Substitutions in a minibinder against a Gordonia DUF1801 protein

The target is a DUF1801 domain-containing protein from Gordonia, possibly just one domain of it.

Target sequence: MRPSEAPIEEVLDRAVGPRRDEADELVALLGEISGHRPVLWAGRMIGFGEYEYRYASGHGGRAPELAFAPGPKNHTIYLVSDFATQWPDLIDRLGKCRVAKSCLHVTRLRDVDLAVLTTLLERSLAQTRSSHGG

Starting binder: QNEIEEMRYEVIRIDGKPYVLVILELEDGKKLIFIKPLKNEDDAESGADEILPKVNQGYYDDYYKYIEQ

Here is the predicted structure of the unmutated complex.
Amino acid sequence: MRPSEAPIEEVLDRAVGPRRDEADELVALLGEISGHRPVLWAGRMIGFGEYEYRYASGHGGRAPELAFAPGPKNHTIYLVSDFATQWPDLIDRLGKCRVAKSCLHVTRLRDVDLAVLTTLLERSLAQTRSSHGG
Amino acid sequence: QNEIEEMRYEVIRIDGKPYVLVILELEDGKKLIFIKPLKNEDDAESGADEILPKVNQGYYDDYYKYIEQ
Repeated sequence: MRPSEAPIEEVLDRAVGPRRDEADELVALLGEISGHRPVLWAGRMIGFGEYEYRYASGHGGRAPELAFAPGPKNHTIYLVSDFATQWPDLIDRLGKCRVAKSCLHVTRLRDVDLAVLTTLLERSLAQTRSSHGG
Repeated sequence: QNEIEEMRYEVIRIDGKPYVLVILELEDGKKLIFIKPLKNEDDAESGADEILPKVNQGYYDDYYKYIEQ
């Protein structure tokens, strides 16, 4: 994916009502966890940090170490593949969410335990850095 | 070096059933196109957002793909 110098407001304003302030909170949280500034990726993700990946075919690219995508109906938080299988106890304690393979969909940030979410993000970041950053 | 510059999506209907069409625009002007069925049109954005990690997992070499929910 290509990082951009375009303003993150291009996607932040997709979050409406109470989710707009929650998107700002996620920017602050992911920034604190990662130690990186927010960057717009692929015209969609607000990403923090960067790593390189390479397929067995030899094709590769870049991805953010942490990211989320704000939206009018929910926040999409990107985590390592199969995070719910890796940390089922954290998912059980997290609160109201939908889980996909590499995505956590959260309608309202106030409906999840922020300390549990922080732990998930920290573990996902550590796994990404261990696998790609050395 | 032929990375995704932008993702966009739209809802389409095939035989009255909703799908999300996800378009990934690459640096060289090529497009990767994914079609995913939806249970509800309101799920289009979250459905599209799930495609980007799949590209990072090696689906990048397909220029279109049908993805089931």

All structures and binding outcomes here are computed predictions, not laboratory measurements.

Once Asn2→Phe + Glu3→Ala + Glu45→Met + Glu50→Val are made in the binder, predicted binding falls far below the reference, the best design so far. The mutant has no reliable pose. It removes Glu3's salt bridge to target Arg62, Glu45's to target Arg14 and Arg44, and Glu50's hydrogen bond to target His105. Asn2 had no steady contact. Lost charge pairing is a plausible cause.

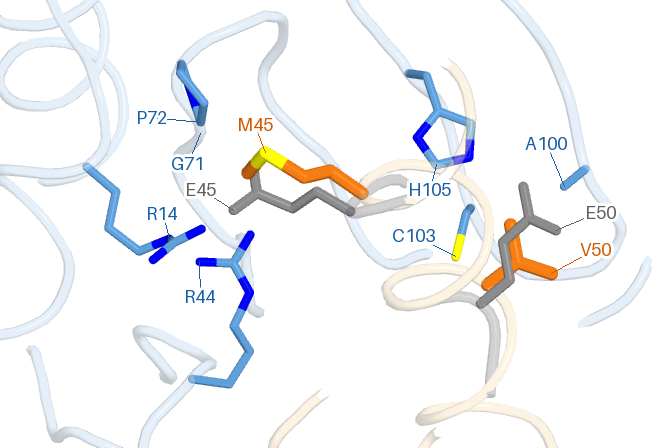
Glu45→Met and Glu50→Val overlaid on the reference pose, with old side chains gray, new ones orange and target residues, including Arg14, Arg44 and His105, blue. Dashes in these pictures mark polar contacts in a single prediction; the text goes by what most predictions agree on, which may be fewer bonds.

The Glu3→Trp + Glu5→Leu + Met7→Trp + Tyr9→Glu mutant is predicted to underperform the reference badly. Its placement is uncertain. Besides the acid at loop position 3, it replaces three first-strand side chains: Glu5 and Met7 rest against target Arg2 and Arg44, and Tyr9 hydrogen-bonds to target Arg14. Their effects cannot be separated.

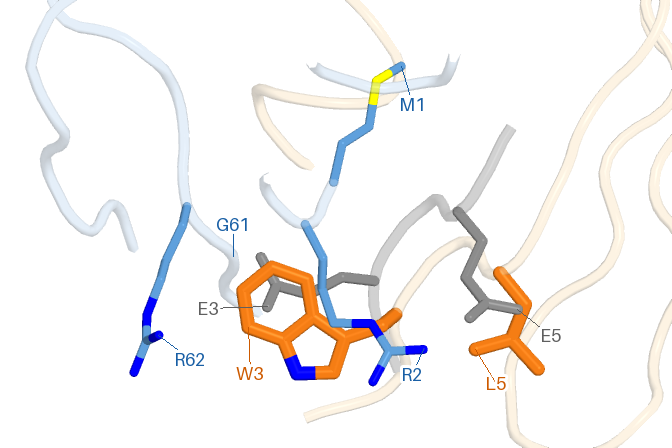
Glu3→Trp and Glu5→Leu with target Met1, Arg2 and Arg62.

Glu3→Arg + Ile4→Val + Glu27→Gln + Val55→Ile versus the reference: much weaker predicted binding. No convincing complex forms. The acids paired with target Arg62 and Arg2 both disappear, and the side chain lying against target Met1 shortens. Val55 had no consistent contact.

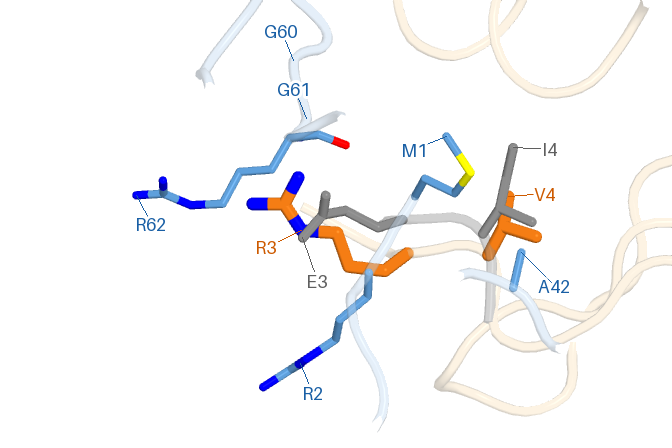
Glu3→Arg and Ile4→Val with target Met1, Arg2 and Arg62.

Modelling places Glu27→Lys below the reference. In the reference, this binder loop glutamate forms a salt bridge with target Arg2. Lysine reverses the charge, presumably trading attraction for repulsion, though the mutant's pose is too uncertain to show it.

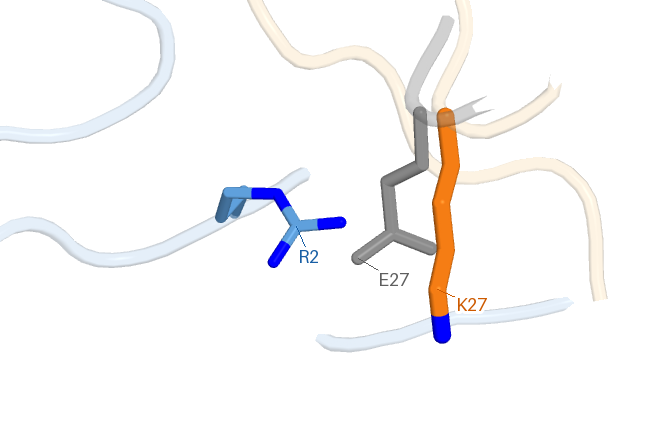
Glu27→Lys with target Arg2.

With Glu6→Thr + Glu45→Asn + Glu50→Ser + Tyr60→Glu, the predicted interaction is severely undermined. No dependable pose remains. Short neutral side chains in the binder's first helix cannot keep the salt bridges to target Arg14 and Arg44 and may not reach His105. The Tyr60 ring that met target His59 also goes, while Glu6 only grazed the target.

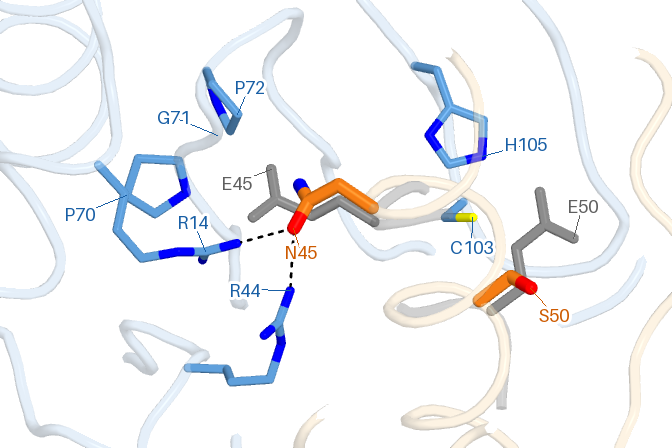
Glu45→Asn and Glu50→Ser with target Arg14, Arg44 and His105.

The Glu3→Arg mutant's computed binding falls far short of the reference. Glu3 pairs with target Arg62 and hydrogen-bonds to the backbone of both that residue and Met1. Arginine brings a like charge to Arg62, and the pose becomes unreliable. This substitution alone is enough for a large loss, suggesting that the acid is an anchor.

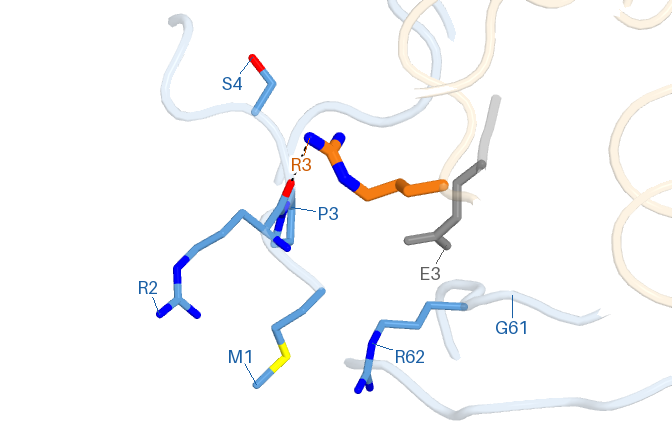
Glu3→Arg with target Met1, Arg2 and Arg62.

Glu5→Gly versus the reference: about equivalent in predicted binding. Glu5 lay against target Arg2 without a salt bridge, and glycine only brushes Arg2, Ala42 and Gly43. Hydrogen bonds to target Arg14 and Thr76 drop out, while the binder's second helix gains contacts with target Ser57, His59 and Lys101. The side chain seems dispensable, but the reference is unchanged.

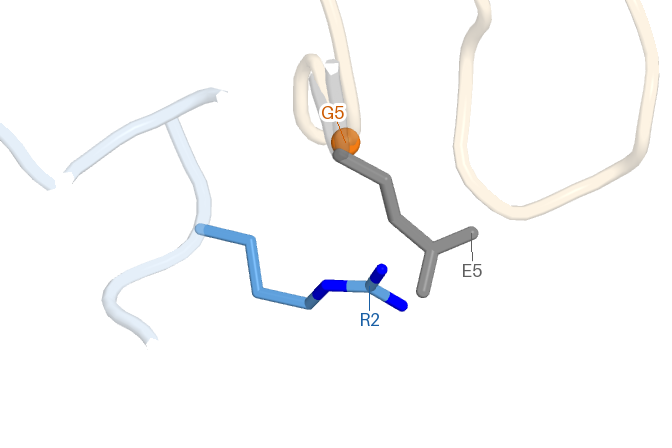
Glu5→Gly with target Arg2.

The calculation puts Glu3→Trp + Ile4→Glu + Tyr9→His + Tyr60→Ile far below the reference. The mutant cannot be placed with confidence. It loses the acid facing target Arg62, puts a charge against hydrophobic target Met1, and replaces the tyrosines bonded to target Arg14 and His59. Any of these could contribute.

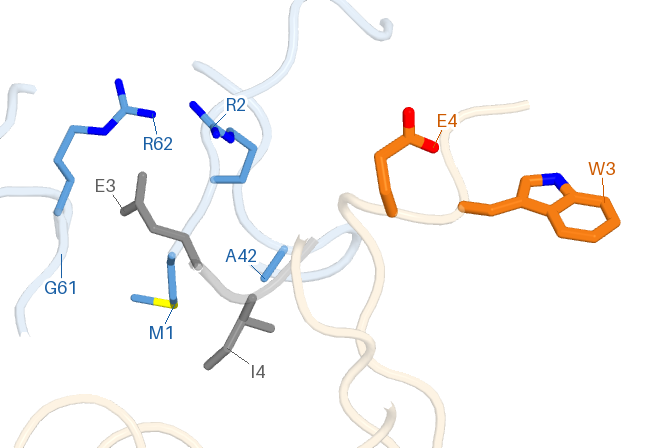
Glu3→Trp and Ile4→Glu overlaid on the reference pose, with target Met1, Arg2 and Arg62.

Once Asn56→Arg is made, the predicted interaction weakens. In the first helix, Asn56 touches target Met1 and Tyr53 and hydrogen-bonds to the latter. Arginine loses that bond but keeps both neighbors, reaches target Ala63, bonds to Tyr51 and makes a backbone hydrogen bond with Tyr55. The added contacts do not explain the decline; burying a long, charged side chain may be costly.

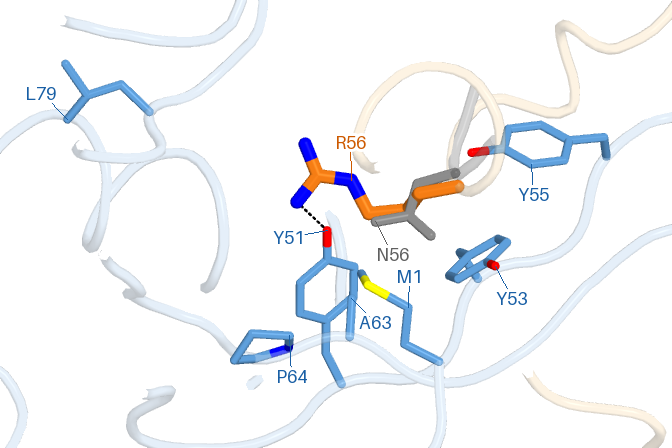
Asn56→Arg with target Met1, Tyr51, Tyr53, Tyr55 and Ala63.

The Glu27→Phe mutant is expected to bind far more weakly than the reference. It has no trustworthy pose. An aromatic ring can stack on arginine but cannot replace the salt bridge to target Arg2. Since lysine also loses ground here, the negative charge appears to matter.

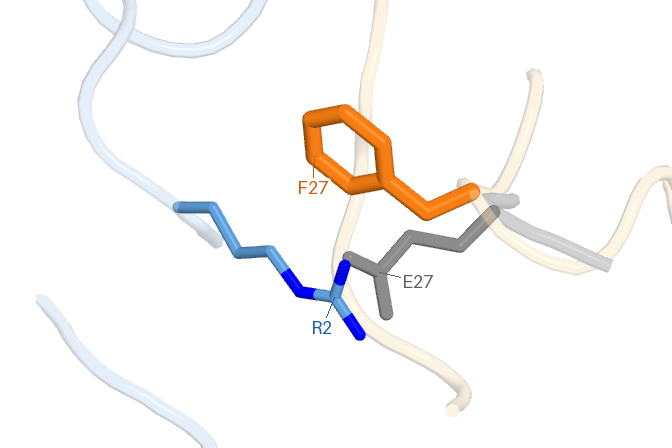
Glu27→Phe with target Arg2.

Ile4→Met + Glu50→Lys + Pro53→Ile + Gly58→Asn versus the reference: far weaker in the prediction. The binding mode is unresolved. Lysine reverses the charge beside target His105, and isoleucine replaces the compact proline seated against target Tyr78 and Ser102. The contact with target Met1 may change too, whereas Gly58 hardly met the target.

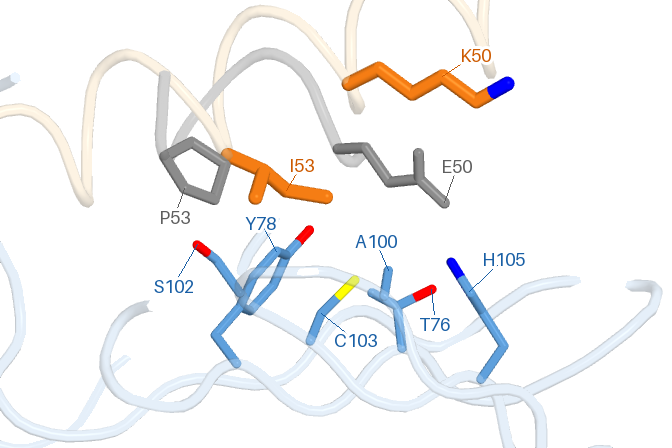
Pro53→Ile and Glu50→Lys with target Tyr78, Ser102 and His105.

Modelling ranks Glu3→His + Glu45→Phe + Glu50→His + Asp61→Glu well below the reference, by a large margin. No credible pose emerges. Rings replace the acids serving target Arg62, Arg14, Arg44 and His105, which probably matters more than lengthening Asp61, a residue without a steady contact in the reference.

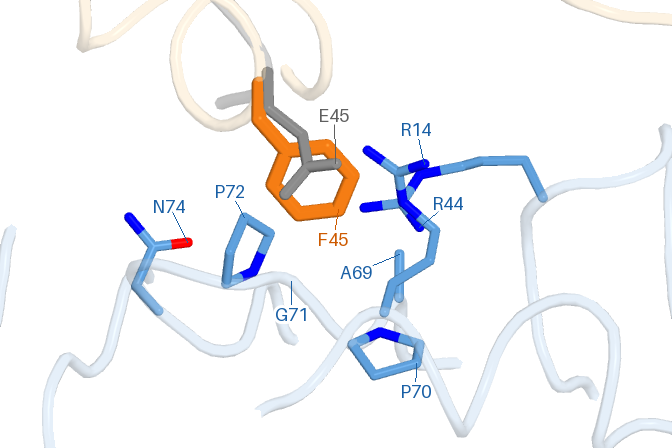
Glu45→Phe overlaid on the reference pose, with target Arg14, Arg44 and Pro72.

With Gln1→Asp + Glu6→Ala + Ser46→Glu + Asn56→Ala, the predicted interaction is strengthened. Gln1 only skimmed target Gly60; aspartate sits against it and forms a salt bridge with Arg54. In the first helix, Glu46 turns serine's hydrogen bond with target Arg98 into a salt bridge, bonds to Asn74 and stays against His105. Ala56 still touches target Tyr53 but gives up the hydrogen bond and the Met1 contact, and Ala6 remains peripheral. Binder Tyr9 loses its bond to target Arg14, and some packing on target Arg44 and Lys73 goes.

The new charge pairs may explain the gain, though no substitution is tested alone. All four carry forward in the new reference.

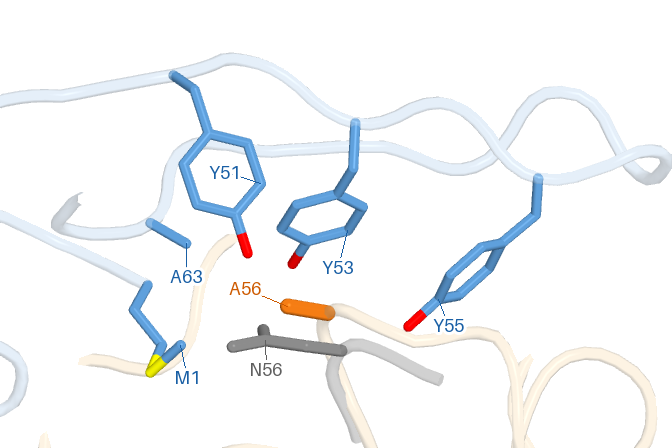
Asn56→Ala with target Met1, Tyr51, Tyr53 and Tyr55.

The Asp42→His + Glu46→Leu + Asp49→Ala + Ala56→Arg mutant's predicted binding greatly underperforms the new reference. Its pose is unreliable. The first helix loses three acids, which face target Lys73, Arg98 and Arg44 respectively, and gains the arginine that was unfavorable on its own in the starting design. No single cause can be assigned.

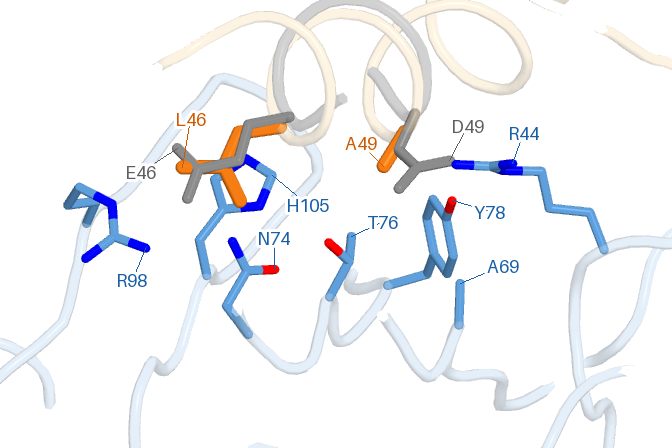
Asp49→Ala and Glu46→Leu overlaid on the reference pose, with target Arg44, Tyr78 and Arg98.

Asp1→Phe + Glu3→Gln + Ile4→Ala + Lys54→His versus the reference: much weaker computed binding. The mutant finds no settled position. Glutamine keeps glutamate's shape, but the salt bridge to target Arg62 is no longer possible, nor is Asp1's to Arg54. Alanine offers target Met1 less surface, and Lys54 made only glancing contact with target Lys101.

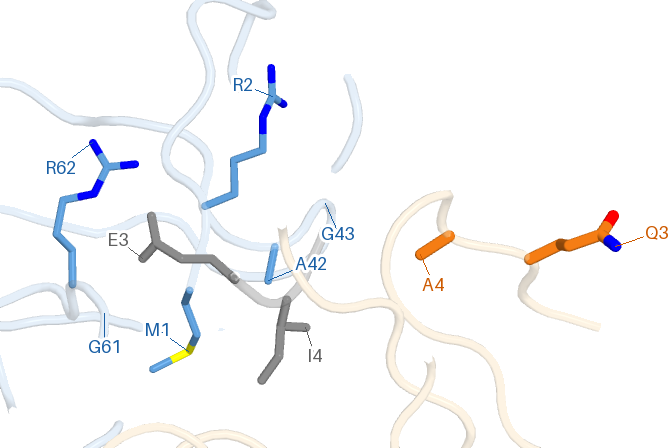
Glu3→Gln and Ile4→Ala with target Met1, Arg2 and Arg62.

The prediction places Glu27→Leu + Glu45→Gln + Glu50→Val + Tyr59→Phe far below the reference. The complex is again poorly defined. The charges paired with target Arg2, Arg14 and Arg44 are removed, along with the hydrogen bond to His105. Phenylalanine retains the ring that met target Lys101, so the lost acids are likelier causes.

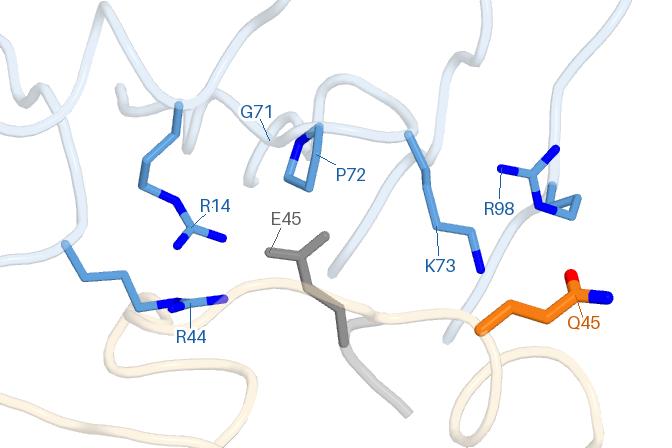
Glu45→Gln overlaid on the reference pose, with target Arg14, Arg44 and Pro72.

Once Lys54→Ile is made, predicted binding drops below the reference. Both side chains, in the first helix, just graze target Lys101. Binder Gly58, Tyr59 and Tyr60 even gain contacts with target Tyr55, Ser81 and His59, so the contacts do not account for the loss. A beta-branched residue may suit this helix less well.

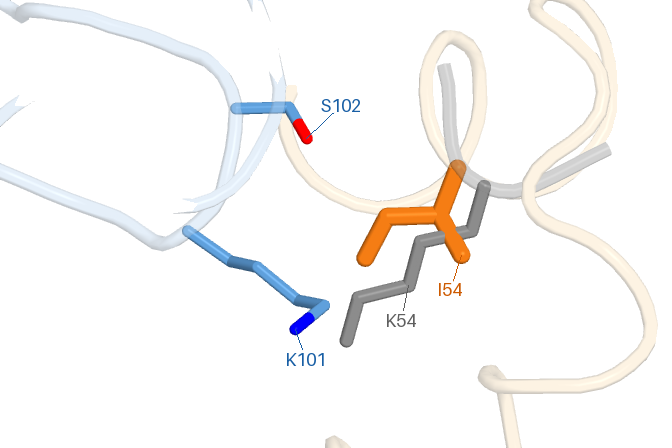
Lys54→Ile with target Lys101 and Ser102.

The Asp49→Asn mutant is predicted to outperform the reference. The amide gives up aspartate's salt bridge with target Arg44, keeps the backbone hydrogen bond involving Tyr78, and both touches and hydrogen-bonds to Thr76, contacts present at the start but missing in the reference. Binder Met7 gains a backbone hydrogen bond with target Arg44. Since Glu45 still pairs with that arginine, a second charge may be unnecessary, and a neutral amide may be easier to bury. The substitution is kept.

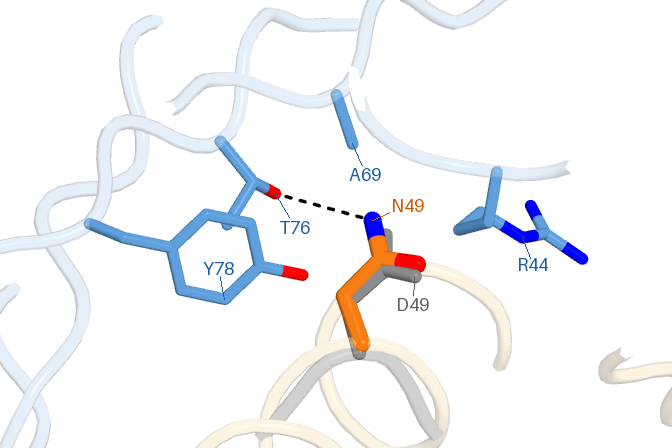
Asp49→Asn with target Arg44, Thr76 and Tyr78.

The best design overall carries Gln1→Asp + Glu6→Ala + Ser46→Glu + Asp49→Asn + Asn56→Ala. Its predicted binding is far better than the starting design's, and its interface is modelled with confidence.

Final binder: DNEIEAMRYEVIRIDGKPYVLVILELEDGKKLIFIKPLKNEDDAEEGANEILPKVAQGYYDDYYKYIEQ

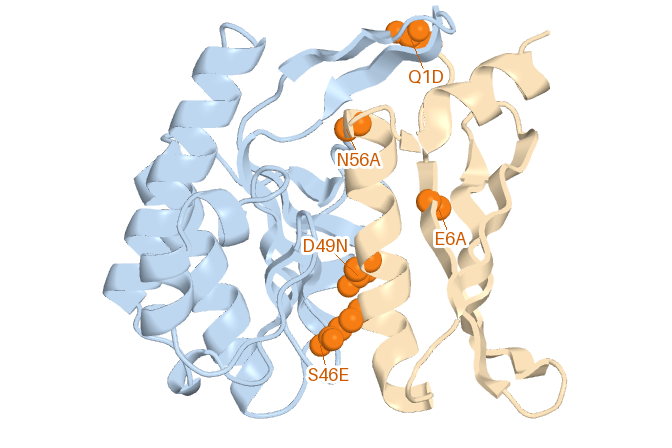
The whole final complex, with the target pale blue, the binder pale orange and side chains that differ from the start as orange spheres.

For this arginine-rich surface, the predictions favor well-placed acids on the binder. The clearest are Glu3 against target Arg62 and Glu27 against target Arg2, where single substitutions are harmful. Asp1, Glu45 and Glu46 pair with target Arg54, Arg14/Arg44 and Arg98, and Glu50 bonds to target His105, though these are only tested in groups. Position 49 favors a neutral amide beside target Thr76 and Tyr78, so not every salt bridge is worth keeping.

Among the charges, binder Ile4 and Leu52 cover target Met1, Met7 and Leu52 lie against target Arg44, Pro53 meets target Tyr78, and a small residue at 56 fits beside target Tyr53. Position 5 tolerates glycine. The predictions argue against positive or aromatic replacements for the anchoring acids, removing several acids at once, arginine at 56 and isoleucine at 54, even when the last two add contacts.